# A three-part contact surface on a DUF4265 protein and its minibinder

The target, a DUF4265 domain-containing protein from Cyanophyceae (possibly one domain of it): MSYFLRIFCQSSQQRPWEEIANFIEEGCYFEKKPCFEPSPSGDSAKHTQRKSLAIHYQPGKRPVIIELNGDDKLLQQEIKETISQLSERSQQESDLACQLAASKQVIAIEIDQEDAGWEMLDCLEAYLASSLSGIIYAPEDGFYDDQLQPVYQF

The starting design, a helical minibinder of 68 residues: VNIYSLFLLFVARRRYRRAVRKGKISPEFREIFENFLRQFERRVRNGESFERVKKFFREFIRFLRRIQ

## The site

The target offers an acidic patch at E119, D122 and E125, beside a largely nonpolar face formed by F23, C123, A126 and Y127. Loops flank them, around Y29 on one side and L148 on the other. The binder's helix 1 brings aromatic residues and arginines to this surface, while helix 3 reaches G27, Y29 and E119.

All structures and binding changes here are computed, with none measured in the lab. Each round mutates the best design so far and is compared with it.

## The acidic patch and its surroundings

Round 1 changes R to M at position 15 and R to Q at position 17. The predicted outcome is a large loss of binding. Binder R15 forms salt bridges with the target's E119 and D122, while R17 only grazes L148, Q149 and P150. The variant cannot be placed reliably on the target. Losing a positive charge at the acidic patch is a plausible cause, but the two mutations are not separated.

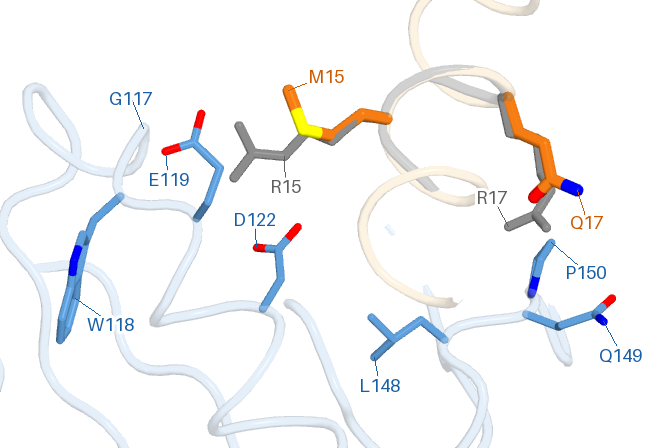
R to M at position 15 and R to Q at position 17, laid onto the earlier pose near target E119, D122 and L148, with old side chains gray, new ones orange and target residues blue. In every panel, a dashed line is a polar contact in that particular model; only those that persist from model to model count as bonds in the text.

Round 2 changes F to Q at position 7 and K to V at position 54. On this prediction, binding would be much weaker. Binder F7 rests against the target's F23, A126, Y127 and S130, and K54 lies against Y29. No dependable pose emerges for the variant. A polar amide probably suits the nonpolar face poorly, though shortening position 54 may also contribute.

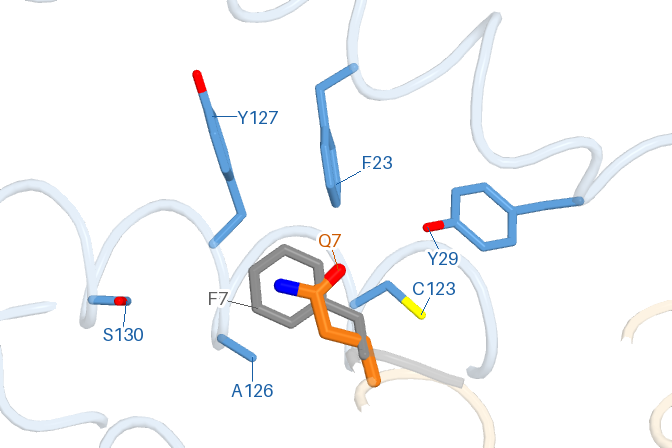
F to Q at position 7, with target F23, A126, Y127 and S130.

In round 3, with R to L at position 65, the binder is likely looser than the best design so far. Leucine cannot reproduce R65's salt bridge with target E119 and finds no lasting contact of its own. Binder R15 loses its hold on E119 too. Positive charge near this glutamate appears useful.

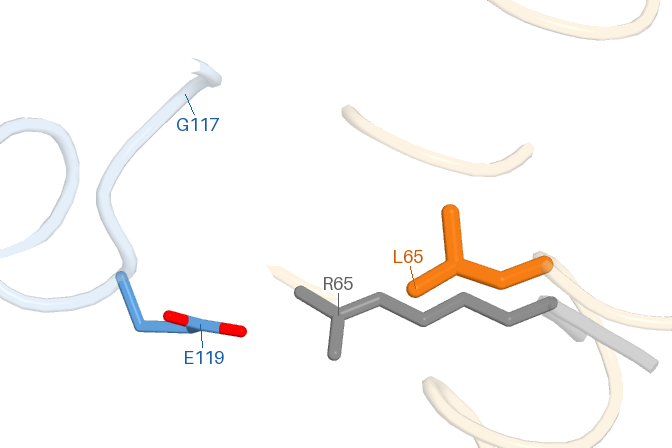
R to L at position 65, with target G117 and E119.

Round 4 changes R to K at position 14, and the predicted outcome is a loss of binding. Lysine keeps the salt bridges with target D122 and E125 and the contact with L148, and also touches Y144. Elsewhere, binder R15 again parts from E119. The contacts give no clear explanation, although arginine's broad guanidinium group may span two carboxylates better than lysine's single amine.

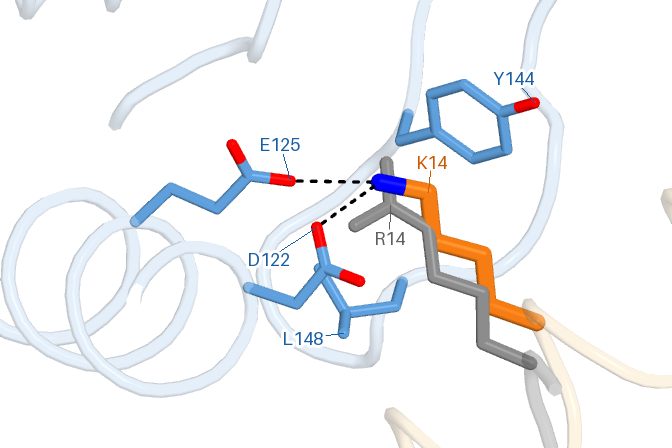
R to K at position 14, with target D122, E125, Y144 and L148.

## The flanking loops and the nonpolar face

Round 5 changes F to S at position 10. On this prediction, binding would be much weaker. The binder's phenyl ring lies against target Q147 and L148, and with serine in its place the binding pose becomes uncertain. As this is the only mutation, it suggests that the loop needs a large side chain to cover it.

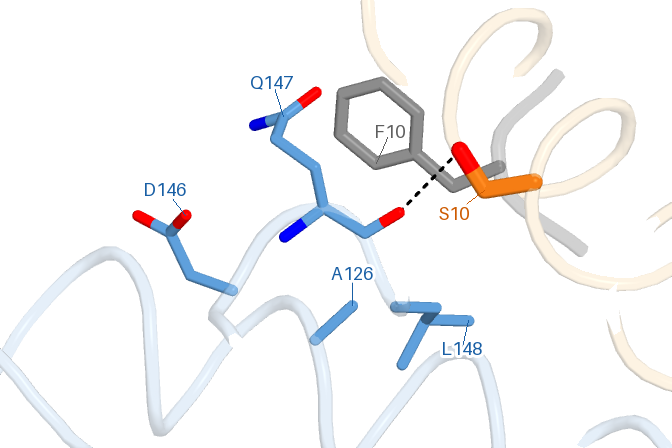
F to S at position 10, with target Q147 and L148.

Round 6 combines R to K at position 14 with R to I at position 17, and the binder is predicted to be far looser than the best design so far. Both arginines lie near target L148, with R14 also bridging D122 and E125. The variant has no trustworthy pose. The lysine alone costs less in round 4, so the isoleucine seems to add to the penalty, which R17's faint contacts do not explain.

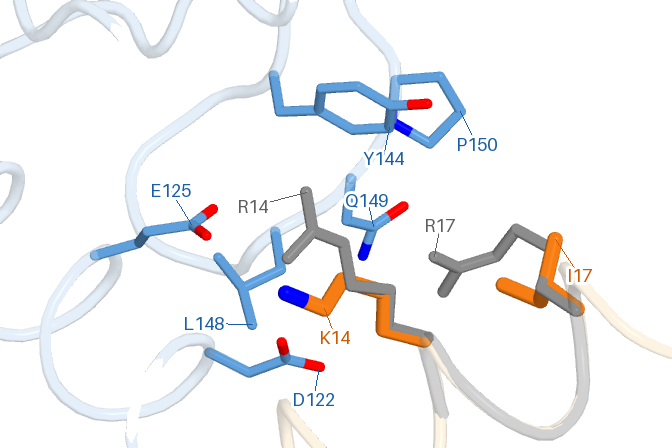
R to K at position 14 and R to I at position 17, laid onto the earlier pose near target D122, E125, L148 and P150.

Round 7 changes K to M at position 54 and R to E at position 58. The predicted outcome is a large loss of binding. Both original side chains lean on target Y29, and without them the binder finds no convincing position. Replacing two positive charges with a neutral and a negative one probably suits this acidic target badly, but neither mutation can be singled out.

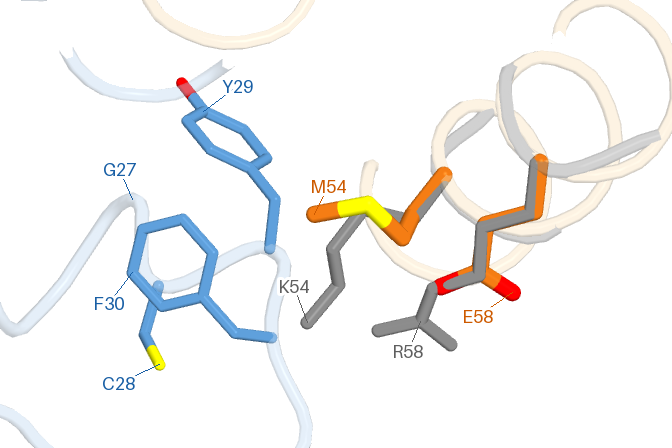
K to M at position 54 and R to E at position 58, laid onto the earlier pose near target G27, C28, Y29 and F30.

Round 8 changes F to N at position 7, which on this prediction would make binding weaker. Where phenylalanine sits firmly on the nonpolar face, asparagine only brushes target F23, C123, A126 and Y127. New contacts from binder V11 to L148 and from R14 to Y144 do not compensate. Together with round 2, this suggests that an amide cannot replace the ring.

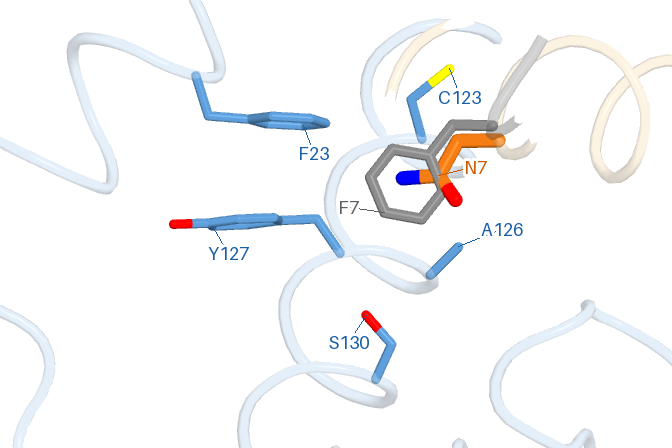
F to N at position 7, with target F23, C123, A126 and Y127.

In round 9, with F to Y at both positions 10 and 50, the binder is likely tighter than the best design so far, and both mutations are carried forward. Binder Y10 keeps the contacts with target Q147 and L148. Y50 stays against G27 and adds a hydrogen bond to its backbone. Each tyrosine preserves a ring while offering a hydroxyl, and the new bond may help, though the credit belongs to the pair.

Binder R15 also trades E119 for contact with W118. Its salt bridge to E119 therefore seems dispensable, and losing it is unlikely to account by itself for rounds 3 and 4.

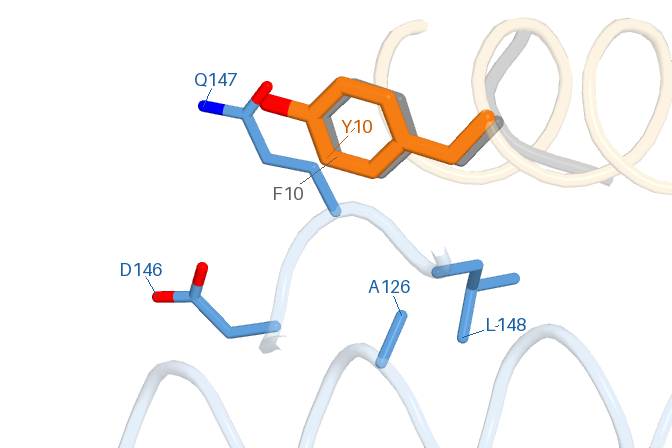
F to Y at position 10, with target D146, Q147 and L148.

## From W118 to D141

Round 10 changes I to M at position 61. The predicted outcome is no real change in binding, and isoleucine stays. Binder I61 touches target W118, whereas the more flexible methionine makes no consistent contact. This nonpolar contact apparently contributes little.

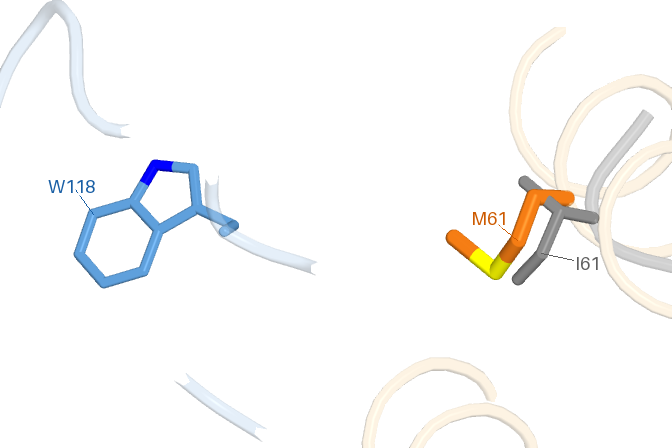
I to M at position 61, with target W118.

Round 11 changes V to A at position 11. On this prediction, binding would be stronger, and the alanine is carried forward. Valine touches target D122 and C123, while alanine touches only D122, and binder R17 loses a contact with P150. The contacts alone do not explain a gain. One possibility is that a methyl group fits between the two chains more comfortably than branched valine, and alanine also favors a helix.

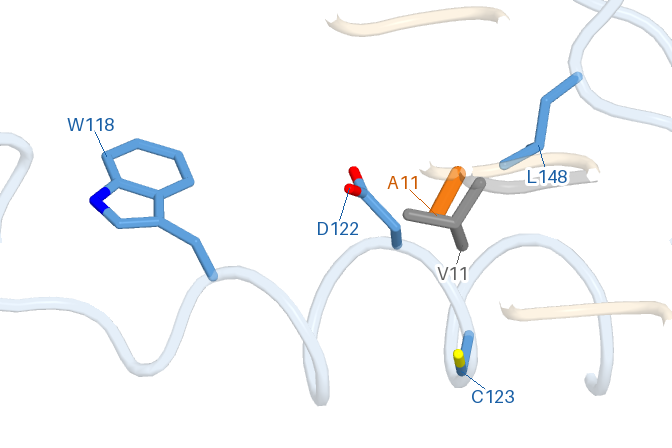
V to A at position 11, with target W118, D122, C123 and L148.

In round 12, with K to E at position 55, the binder is likely on par with the best design so far, so the mutation is not kept. Neither side chain has a stable contact with the target, although binder R58 loses a salt bridge to E119. Charge reversal seems tolerable at this position outside the interface.

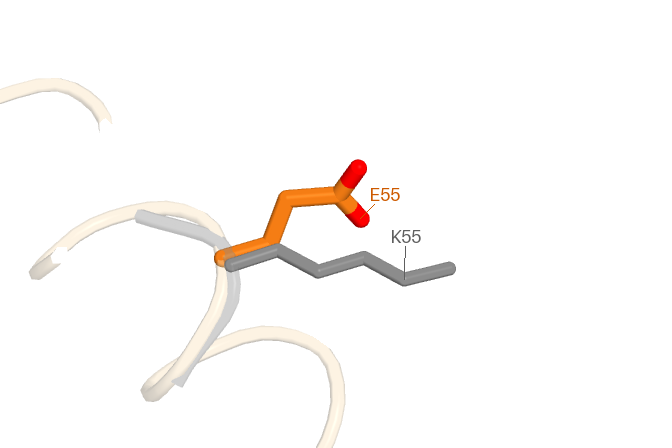
K to E at position 55, with no target residue close enough to be drawn.

Round 13 changes R to K at position 18. The predicted outcome is essentially unchanged binding, and arginine stays. Lysine retains the salt bridge with target D141 but drops the hydrogen bond to Y144. Binder L8 gains contact with E119, while R15 loses a hydrogen bond to the W118 backbone. In contrast to position 14, either positive side chain seems to serve here.

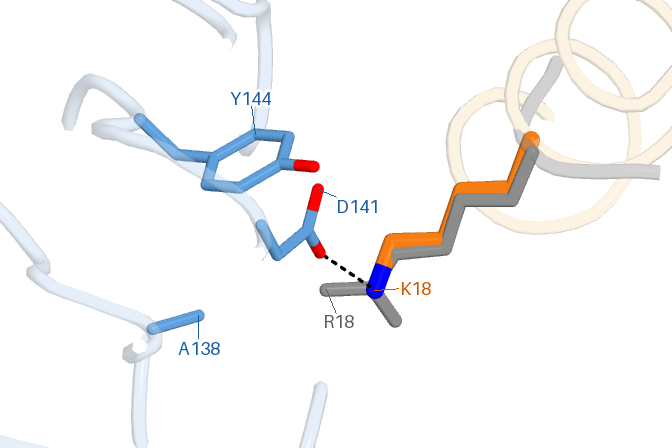
R to K at position 18, with target A138, D141 and Y144.

## The aromatic positions and their polar neighbors

Round 14 combines F to Y at position 7 with R to K at position 18. On this prediction, binding would be no different, and neither is kept. Tyrosine preserves the ring's contacts with target F23, C123, A126 and Y127 and adds a hydrogen bond to S130. K18 again holds D141 without Y144, and binder R15 comes away from W118. Keeping the ring and the charge appears sufficient.

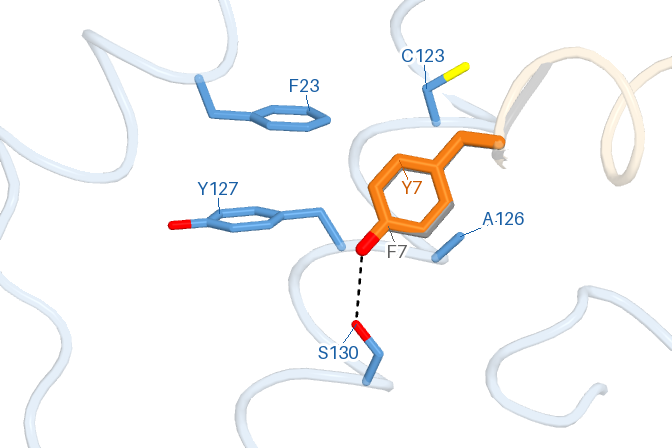
F to Y at position 7, with target F23, C123, A126, Y127 and S130.

In round 15, with F to Y at position 7 and Y to N at position 10, the binder is likely looser than the best design so far. Y7 still covers the nonpolar face, this time without the bond to target S130, and N10 still touches Q147 and L148. Since Y7 is tolerated in round 14, asparagine is the likelier cause. Like serine, it offers the loop much less nonpolar surface than a ring.

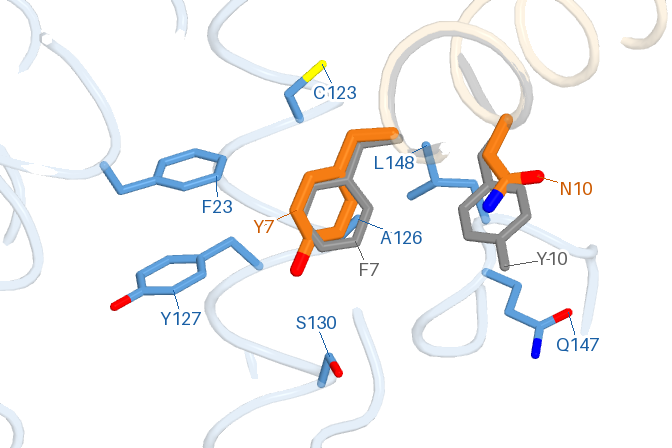
F to Y at position 7 and Y to N at position 10, with target F23, Y127, Q147 and L148.

Round 16 changes R to N at position 15 and Y to K at position 50, and the predicted outcome is a loss of binding. Binder R15 lies against target W118, bonds to its backbone and forms a salt bridge with D122. Asparagine manages only a hydrogen bond to D122. K50 gives up tyrosine's hold on G27 for a hydrogen bond to the E26 backbone. Either loss could be responsible.

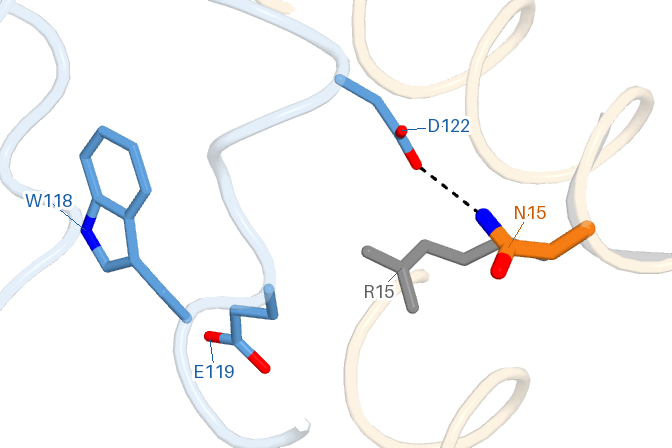
R to N at position 15, with target W118, E119 and D122.

Round 17 changes Y to H at position 4 and R to L at position 17. On this prediction, binding would be about the same, and neither is kept. Histidine maintains contact with target F23, E26 and G27 but loses the hydrogen bond to E26. L17 gives up arginine's glancing contact with the L148 loop. A smaller ring seems adequate at position 4, and arginine is not indispensable at 17 in this design.

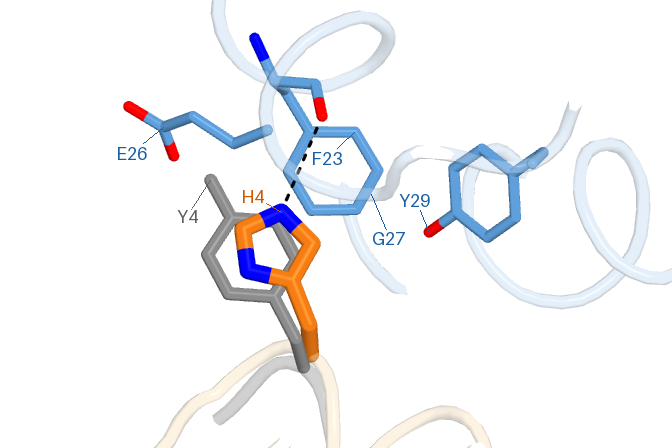
Y to H at position 4, with target F23, E26, G27 and Y29.

In round 18, with F to Y at position 7 alone, the binder is likely on par with the best design so far, and phenylalanine stays. Tyrosine makes the same contacts with target F23, C123, A126 and Y127, plus the hydrogen bond to S130. That bond may only repay the cost of taking the hydroxyl out of water.

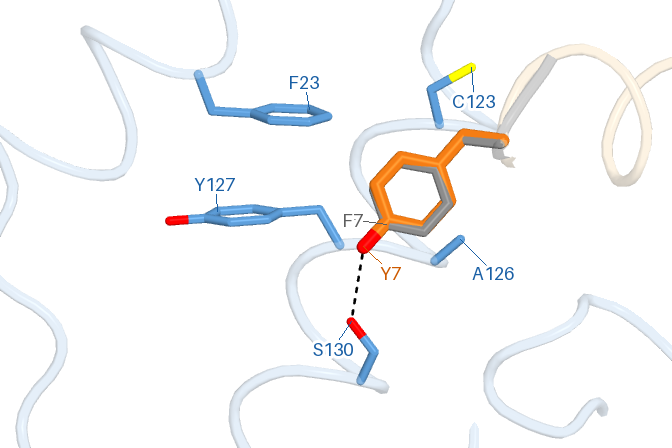
F to Y at position 7 on its own, with target F23, Y127 and S130.

## The interface as a whole

The best design overall carries F to Y at positions 10 and 50 and V to A at position 11. It is predicted to bind far better than the starting design, with a confidently modelled interface.

Its sequence: VNIYSLFLLYAARRRYRRAVRKGKISPEFREIFENFLRQFERRVRNGESYERVKKFFREFIRFLRRIQ

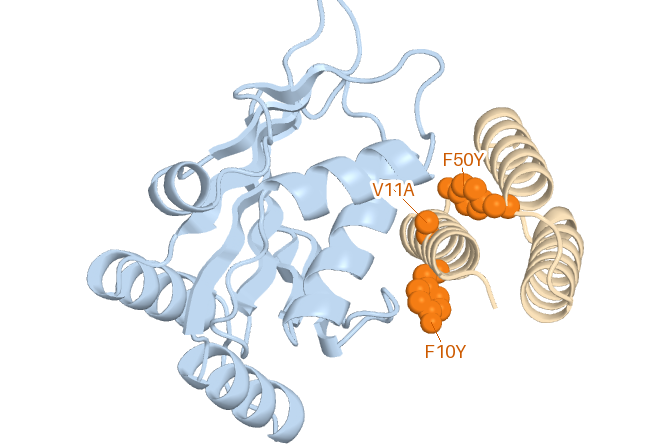
The final complex, with the target pale blue, the binder pale orange and the side chains that differ from the start as orange spheres.

The predictions favor aromatic rings along binder helix 1: F or Y at position 7 against the target's nonpolar face, and a ring at 10 against Q147 and L148. Between these rings and the arginines, position 11 does better with alanine than valine. Tyrosine at 50, favored together with tyrosine at 10, reaches the backbone of target G27.

The predictions also favor positive charge facing the target's acids. Binder position 14 prefers arginine against D122 and E125, position 18 accepts R or K against D141, and R65 is worth keeping. R15, K54 and R58 are best retained too, although the evidence for them comes only from paired mutations.

The changes to avoid are small polar side chains at 7 or 10 and the removal of positive charge at the acidic patch. Binder positions 4, 55 and 61 tolerate the substitutions tried, and an added hydrogen bond does not by itself ensure tighter predicted binding.